The surface that this antibody covers is mostly helical, with acidic side chains set among small nonpolar patches and a few arginines. It belongs to a type II secretion system F family protein from an Armatimonadota bacterium, and the sequence may represent a single domain. Every structure and outcome here reflects a computed picture of the interface, and none comes from an experiment.

Target: MTVSPTELDDFTRAFSSRVDSGESLTAVLGTLATTATNPTLSQAAADLVNDLRGGATLSQGMAKHPSVFDDEYRTVIRRGEATGRLDDALRILA

Starting antibody Fv: VH: EVQLVESGGGLVQPGGSLRLSCATSGYTFSNYRMHWMRQAPGKGLEWVAGIDPERGTTSHNQRFMDRFTISVDKSTSTAYMQMNSLRAEDTAVYYCARLKSRSVSSGIGALRVWGQGTLVTVSS VL: DIQMTQSPSSLSASVGDRVTITCRASQDILGVLNWYQQKPGKAPKLLIYYADFLESGVPSRFSGSGSGTDYTLTISSLQPEDFATYYCQQRYGYQRTFGQGTKVEIK

Modelled complex:
Amino acid sequence: MTVSPTELDDFTRAFSSRVDSGESLTAVLGTLATTATNPTLSQAAADLVNDLRGGATLSQGMAKHPSVFDDEYRTVIRRGEATGRLDDALRILA
Amino acid sequence: EVQLVESGGGLVQPGGSLRLSCATSGYTFSNYRMHWMRQAPGKGLEWVAGIDPERGTTSHNQRFMDRFTISVDKSTSTAYMQMNSLRAEDTAVYYCARLKSRSVSSGIGALRVWGQGTLVTVSS
Amino acid sequence: DIQMTQSPSSLSASVGDRVTITCRASQDILGVLNWYQQKPGKAPKLLIYYADFLESGVPSRFSGSGSGTDYTLTISSLQPEDFATYYCQQRYGYQRTFGQGTKVEIK
Repeated sequence: MTVSPTELDDFTRAFSSRVDSGESLTAVLGTLATTATNPTLSQAAADLVNDLRGGATLSQGMAKHPSVFDDEYRTVIRRGEATGRLDDALRILA
Repeated sequence: EVQLVESGGGLVQPGGSLRLSCATSGYTFSNYRMHWMRQAPGKGLEWVAGIDPERGTTSHNQRFMDRFTISVDKSTSTAYMQMNSLRAEDTAVYYCARLKSRSVSSGIGALRVWGQGTLVTVSS
Repeated sequence: DIQMTQSPSSLSASVGDRVTITCRASQDILGVLNWYQQKPGKAPKLLIYYADFLESGVPSRFSGSGSGTDYTLTISSLQPEDFATYYCQQRYGYQRTFGQGTKVEIK
């Protein structure tokens, strides 16, 4: 099922808000996997949890889901990871 | 090939109205936010408004928000800008442009695909 | 609104020269800045996005740099086809704002 721009917007805003509150990436993504109504987005979030637990970066995990997280999305995330500013990266995308 | 083509420009008297069109092709229209920019002769670029084609929600430069209204027709993959109460200072080339990113949410906001522009002249 | 102050407003340079154009934001824009080239009678063309990423098909003599409020576009060796006006554009704020432009003329 294709992820709509609105679904990605809602996901990203929730992601940003929860990271701002201090929750870990895996905790936030685990919650988002259960709350997303689009099954493609839910599965992508669940896969990201597994990727992070396996030692991949967030941007590396997102690269496996290019129909959800396009090149621009992943570039912003990658720069946030490299600079220690992932919270700012999510705010830019939100 | 992705294409954007503006039309509807022309000569209009002060206080008049015009409707601009931006016909699109070569991509899924509802997946990309679309923006209108303008450029007065010999001047720089100015953002006018943007629209999310899927939701129909708009964002506006506050300088124009009560005179210019944007909309879309998803069935024809066309965006429109209704310009009312036109003034001489609205004389410009008007461009439509589409984001680089497929997401219509926040992002870097880079405008990768531009139309050729359509000239609006407001003169008595 | 975030004001973008671009300088210089115009410059003349010779083929082969290094050209530097600056753009200053009225507040931190966290690198959310894009550069466009516009040739006379044509629509703008995206050159650089997110401060320093080169758009596909753009020659490597173009580069971007900067952070915070201060951003730079550099043309390392000016070519005749680089005669154009260059604009920065920020998207960090709600209002999408452009710099006033820099016209580059070849001597």

The prefixes H: and L: mark the antibody's heavy and light chains, target residues have no prefix, and numbering runs sequentially along each chain. At the start, CDR-H3 reaches from V3, P5 and D9 across D70, E72 and V76 to residues 92–94, while H:R55 sits against T6. The light chain covers T75, V76, R79, D88 and I92. Each candidate is made from, and compared with, the best design so far, called the incumbent.

The first candidate combines H:S103→D and H:I108→P in CDR-H3 and is predicted to impair binding severely. The serine only grazed L8 and D9, whereas the isoleucine lay against E72 and V76 and hydrogen-bonded to E72 through its backbone. The candidate cannot be placed reliably on the target. Aspartate near D9 could be repelled, and proline has no backbone NH to donate, but the two effects cannot be separated.

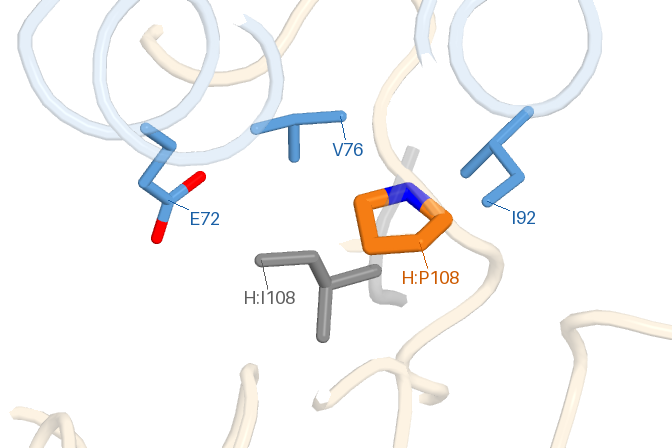
H:I108→P is shown near E72, V76 and I92, with the old side chain gray, the new one orange and target residues blue. These views use one predicted model apiece and draw its polar contacts as dashes; some don't hold up in repeat predictions, and the text doesn't count them.

H:S103→R, made alone, is predicted to improve binding. Where serine hardly reached the target, arginine hydrogen-bonds to the backbone of L93. H:S101 gains a hydrogen bond to E72 and H:R102 meets P5, although H:R102 loses its bond to D70 and H:S106 leaves L93 and A94. A long, positive donor plausibly suits these acidic surroundings. The candidate becomes the incumbent.

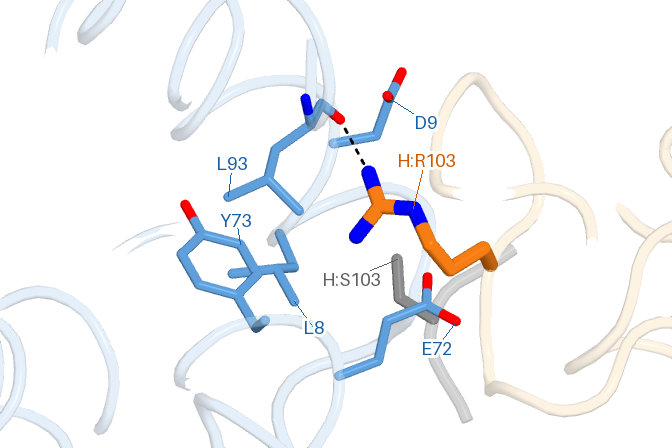
H:S103→R is shown with L8, D9, E72, Y73 and L93.

Further along CDR-H3, H:G107→F is predicted to destabilize the complex greatly. The glycine makes only glancing contact with E72 and I92, and with phenylalanine no dependable binding geometry emerges. There may be no room for a side chain here.

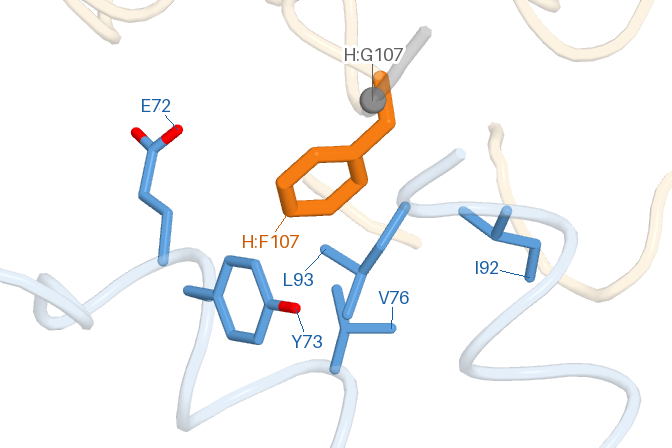
H:G107→F is shown with E72, Y73, V76, I92 and L93.

At the same position, H:G107→D is predicted to be strongly deleterious. Again the antibody's placement becomes uncertain. A carboxylate near E72 may be unwelcome, but two such different side chains faring alike suggests that the loop depends on glycine's small size or backbone freedom.

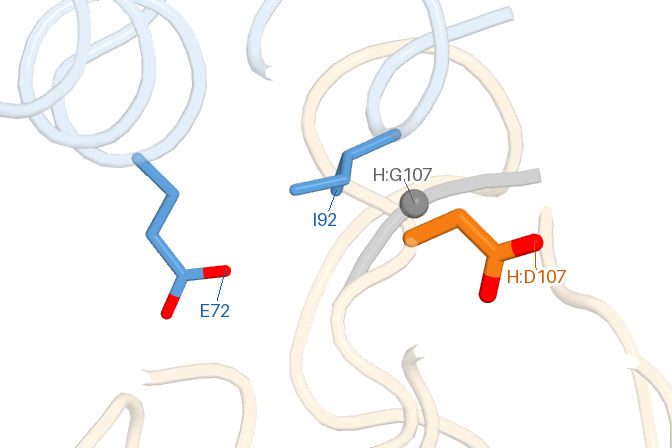
H:G107→D is shown with E72 and I92.

In CDR-H1, H:N31→D is predicted to improve binding greatly. Both residues rest against P5, so the contacts do not explain the gain. P5 lies near the start of a helix, where negative charge is often favorable, but that is conjecture. The replacement is carried forward.

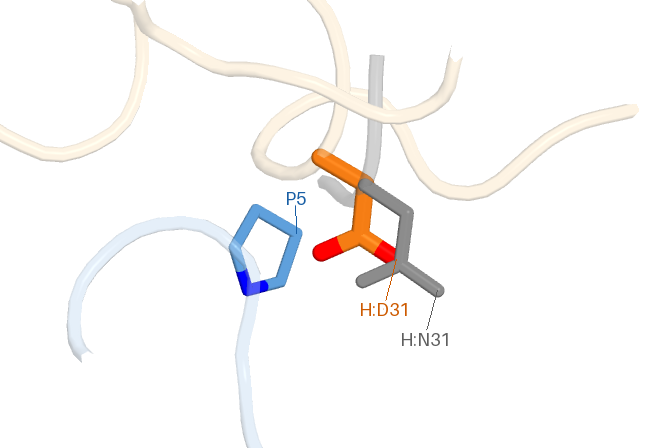
H:N31→D is shown beside P5.

Removing a hydroxyl from CDR-L2 with L:Y50→F is predicted to impair binding sharply. Phenylalanine keeps the tyrosine's contacts with T75, V76 and R79, including the backbone hydrogen bond to R79. H:I108 loses touch with V76, but so small a change leaves the size of the penalty unexplained.

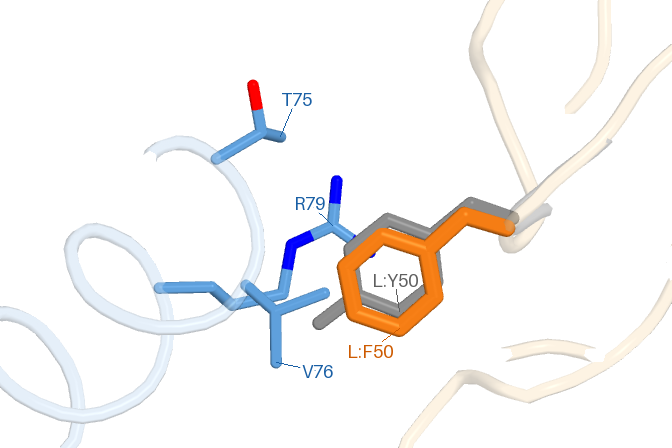
L:Y50→F is shown with T75, V76 and R79.

The CDR-L3 replacement L:R91→Y is predicted to be highly deleterious. Arginine brushed I92 and A94, while tyrosine finds no lasting partner. Meanwhile H:R103 picks up L8 and Y73, and H:R102 leaves P5. The arginine may supply useful charge near the end of the target chain or support CDR-H3, roles that its sparse contacts would conceal.

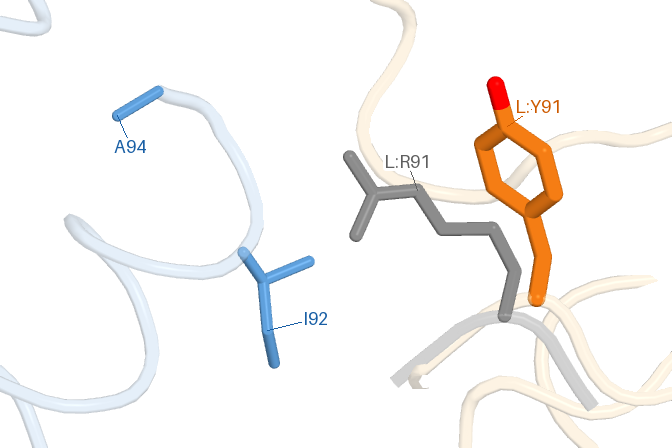
L:R91→Y is shown with I92 and A94.

With H:I108→S, the complex is predicted to be much less stable. Isoleucine covered E72 and V76, whereas serine merely skims E72. H:S101 also loses its hydrogen bond to E72, though H:R103 gains L8. A small polar residue probably leaves this partly nonpolar site underfilled.

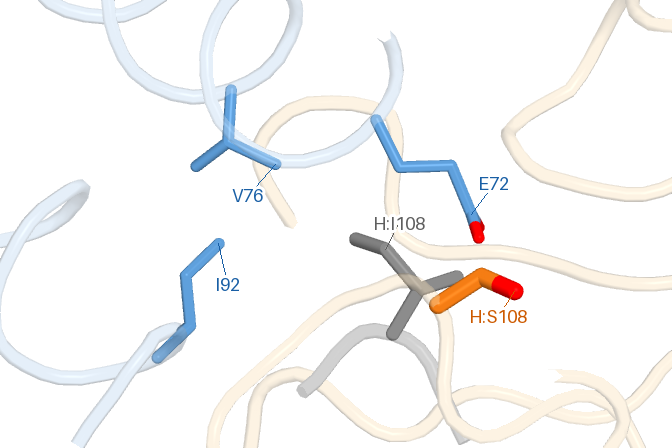
H:I108→S is shown with E72, V76 and I92.

In CDR-H2, H:R55→Y is predicted to impair binding heavily. In the incumbent, this arginine touches T6 and forms salt bridges with D9 and D10. Tyrosine keeps the T6 contact and adds a hydrogen bond there, but cannot pair charges with the aspartates, which is the likely cost. Contacts also shift elsewhere, with H:D31 leaving P5 and H:R103 leaving L93.

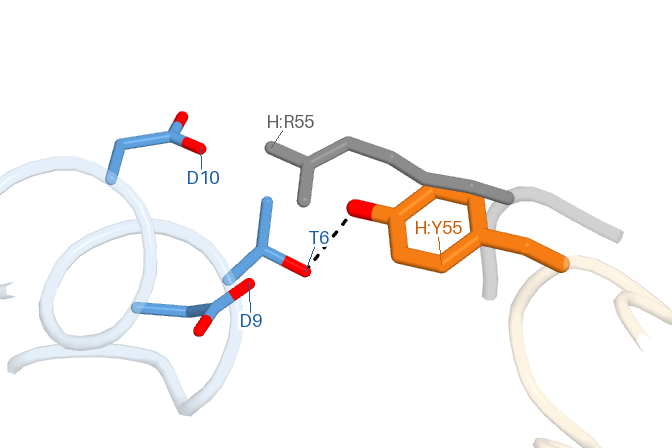
H:R55→Y is shown with T6, D9 and D10.

Lengthening a CDR-L1 side chain with L:V32→L is predicted to stabilize the complex. Both residues contact I92, and leucine may fit that nonpolar side chain more closely. L:Y92 loses its own contact with I92, while H:R103 gains a salt bridge with E72, so part of the benefit could be indirect. This candidate takes over as incumbent.

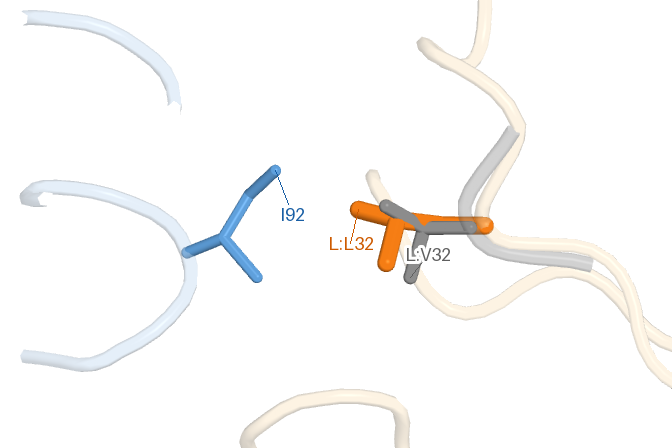
L:V32→L is shown beside I92.

Together, H:K100→R in CDR-H3 and L:Q95→P in CDR-L3 are predicted to be strongly deleterious. Lysine had no persistent partner, whereas arginine forms salt bridges with D71 and E72. Neither residue at L:95 holds a contact with the target. L:F53 gains R79, and L:L30 loses D88. Proline may distort CDR-L3 enough to outweigh the new charge pairs, though this candidate cannot apportion the loss.

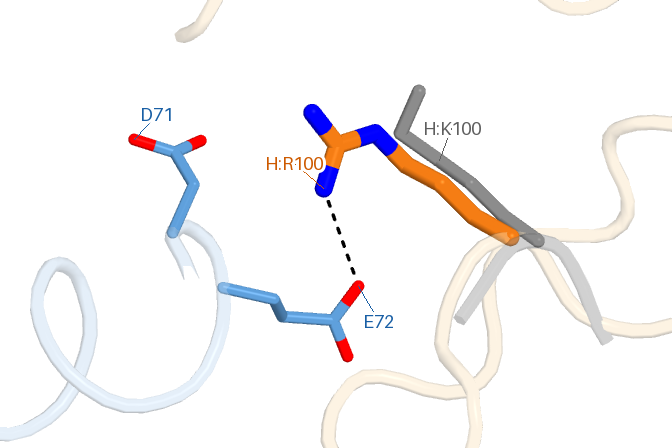
H:K100→R is shown with D71 and E72.

A large destabilization of the complex is predicted for H:R55→N. Asparagine escapes the arginine's closeness to the like-charged R13, but gives up both salt bridges and makes no lasting contact. H:R103 switches its own salt bridge from E72 to D9. Pairing with D9 and D10 apparently outweighs any repulsion from R13.

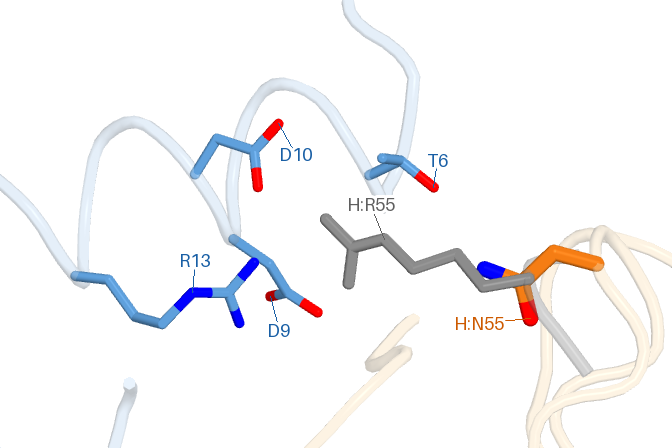
H:R55→N is shown with T6, D9, D10 and R13.

Combining H:K100→R with L:F53→I is predicted to be beneficial. Unlike the lysine, the arginine bridges D71 and E72, and it also lies along E72, displacing neither acid from the interface, although H:R103 and H:I108 lose their polar bonds to E72. In CDR-L2, phenylalanine rested on T75, while isoleucine only brushes T75 and R79. The salt bridges are an attractive explanation, and they cast suspicion on the earlier L:Q95→P, but neither replacement is tested alone. Both enter the incumbent.

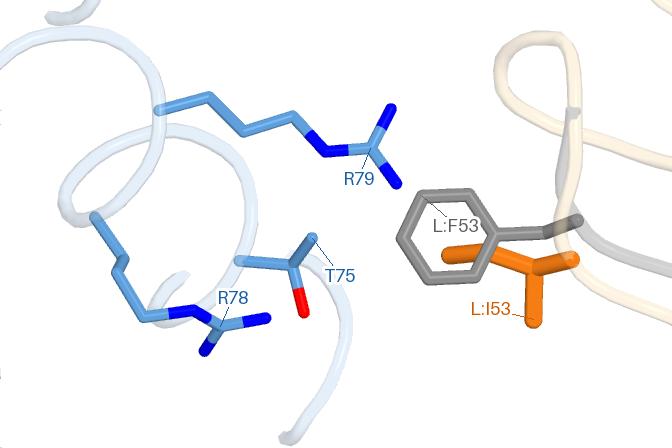
L:F53→I is shown with T75, R78 and R79.

The pair L:L32→V and L:Y50→P is predicted to impair binding. Valine still touches I92, but proline retains only T75, giving up the tyrosine's contacts with V76 and R79 and the backbone hydrogen bond. Several heavy-chain contacts also shift. Either replacement could contribute, since one undoes an earlier gain and the other uncovers part of a target helix.

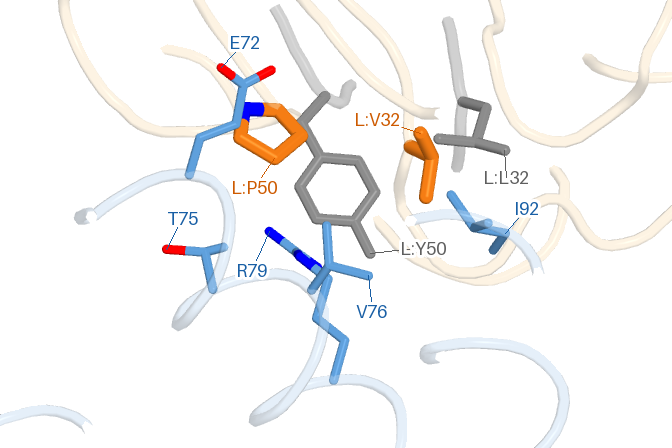
L:Y50→P and L:L32→V are shown with E72, T75, V76, R79 and I92.

Trimming one carbon with H:I108→V is predicted to be neutral. Valine no longer reaches V76 but stays against E72 and makes a backbone hydrogen bond to it, while H:R100 and H:S101 sit less closely on E72. Set beside the serine result, this suggests that a branched nonpolar side chain matters more than the V76 contact itself. The incumbent keeps isoleucine.

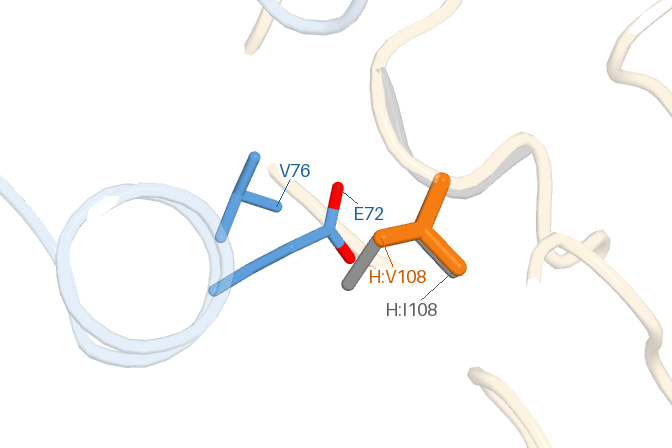
H:I108→V is shown with E72 and V76.

Reversing a charge with H:R55→D is predicted to destabilize the complex severely. The salt bridges with D9 and D10 vanish, and aspartate finds no stable partner, not even R13. L:D28 also loses its salt bridge with R85. Aromatic, neutral polar and acidic replacements all point to a need for positive charge here.

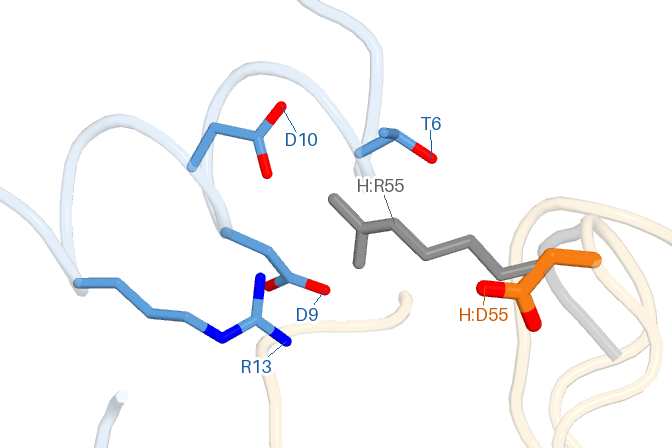
H:R55→D is shown with T6, D9, D10 and R13.

H:I108→G is predicted to be highly deleterious. The side chain that covered E72 and V76 is gone, and the antibody can no longer be positioned with confidence. Lost nonpolar bulk and a looser loop are both plausible causes.

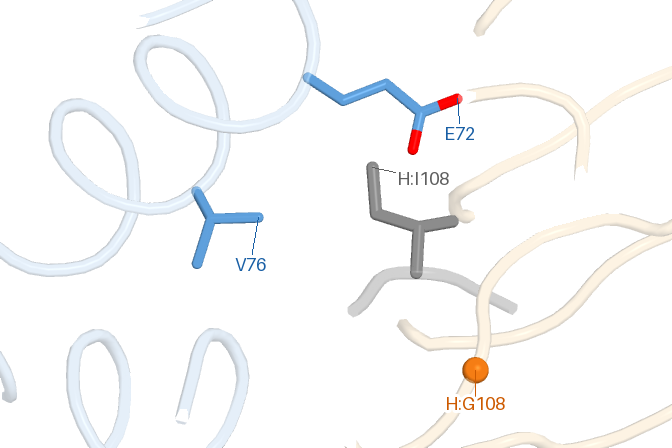
H:I108→G is shown with E72 and V76, with the variant laid onto the earlier design's pose.

The best design therefore carries H:N31→D, H:K100→R, H:S103→R, L:V32→L and L:F53→I. It is predicted to bind far better than the starting antibody, and its interface is modelled with confidence.

Final antibody Fv: VH: EVQLVESGGGLVQPGGSLRLSCATSGYTFSDYRMHWMRQAPGKGLEWVAGIDPERGTTSHNQRFMDRFTISVDKSTSTAYMQMNSLRAEDTAVYYCARLRSRRVSSGIGALRVWGQGTLVTVSS VL: DIQMTQSPSSLSASVGDRVTITCRASQDILGLLNWYQQKPGKAPKLLIYYADILESGVPSRFSGSGSGTDYTLTISSLQPEDFATYYCQQRYGYQRTFGQGTKVEIK

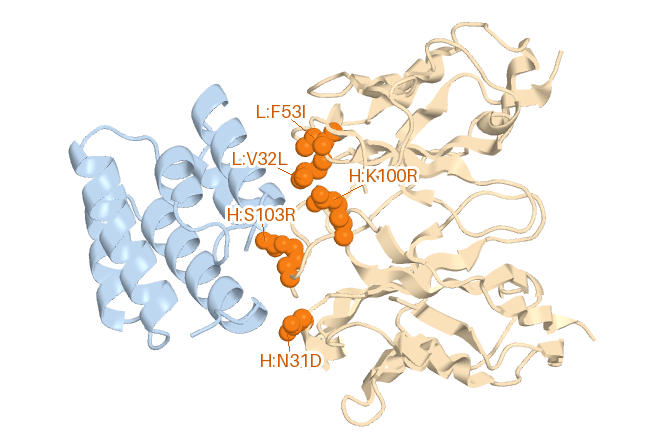
The whole final complex is shown with the target pale blue, the binder pale orange and the side chains that differ from the start as orange spheres.

Against this target, the predictions favor long, positive side chains facing the acidic patches. The firmest case is H:R55 at D9 and D10. H:R100 bridges D71 and E72, though its benefit appears only alongside L:I53. Arginine is also favored at H:103 and L:91, which in the final model bond to the backbones of L93 and I92. Acidic residues have their places too: L:D52 and L:D28 pair with R79 and R85, and aspartate is strongly preferred to asparagine at H:31, beside P5.

Between the charges, the predictions favor isoleucine or valine at H:108 against E72, leucine at L:32 against I92, and tyrosine at L:50 across T75, V76 and R79. They argue against giving H:107 a side chain, shrinking H:108 to serine or glycine, removing the positive charge at H:55 or L:91, and dropping the hydroxyl of L:Y50. Proline in these binding loops also warrants caution, since every candidate that introduces one is predicted to impair binding, although each carries a second replacement.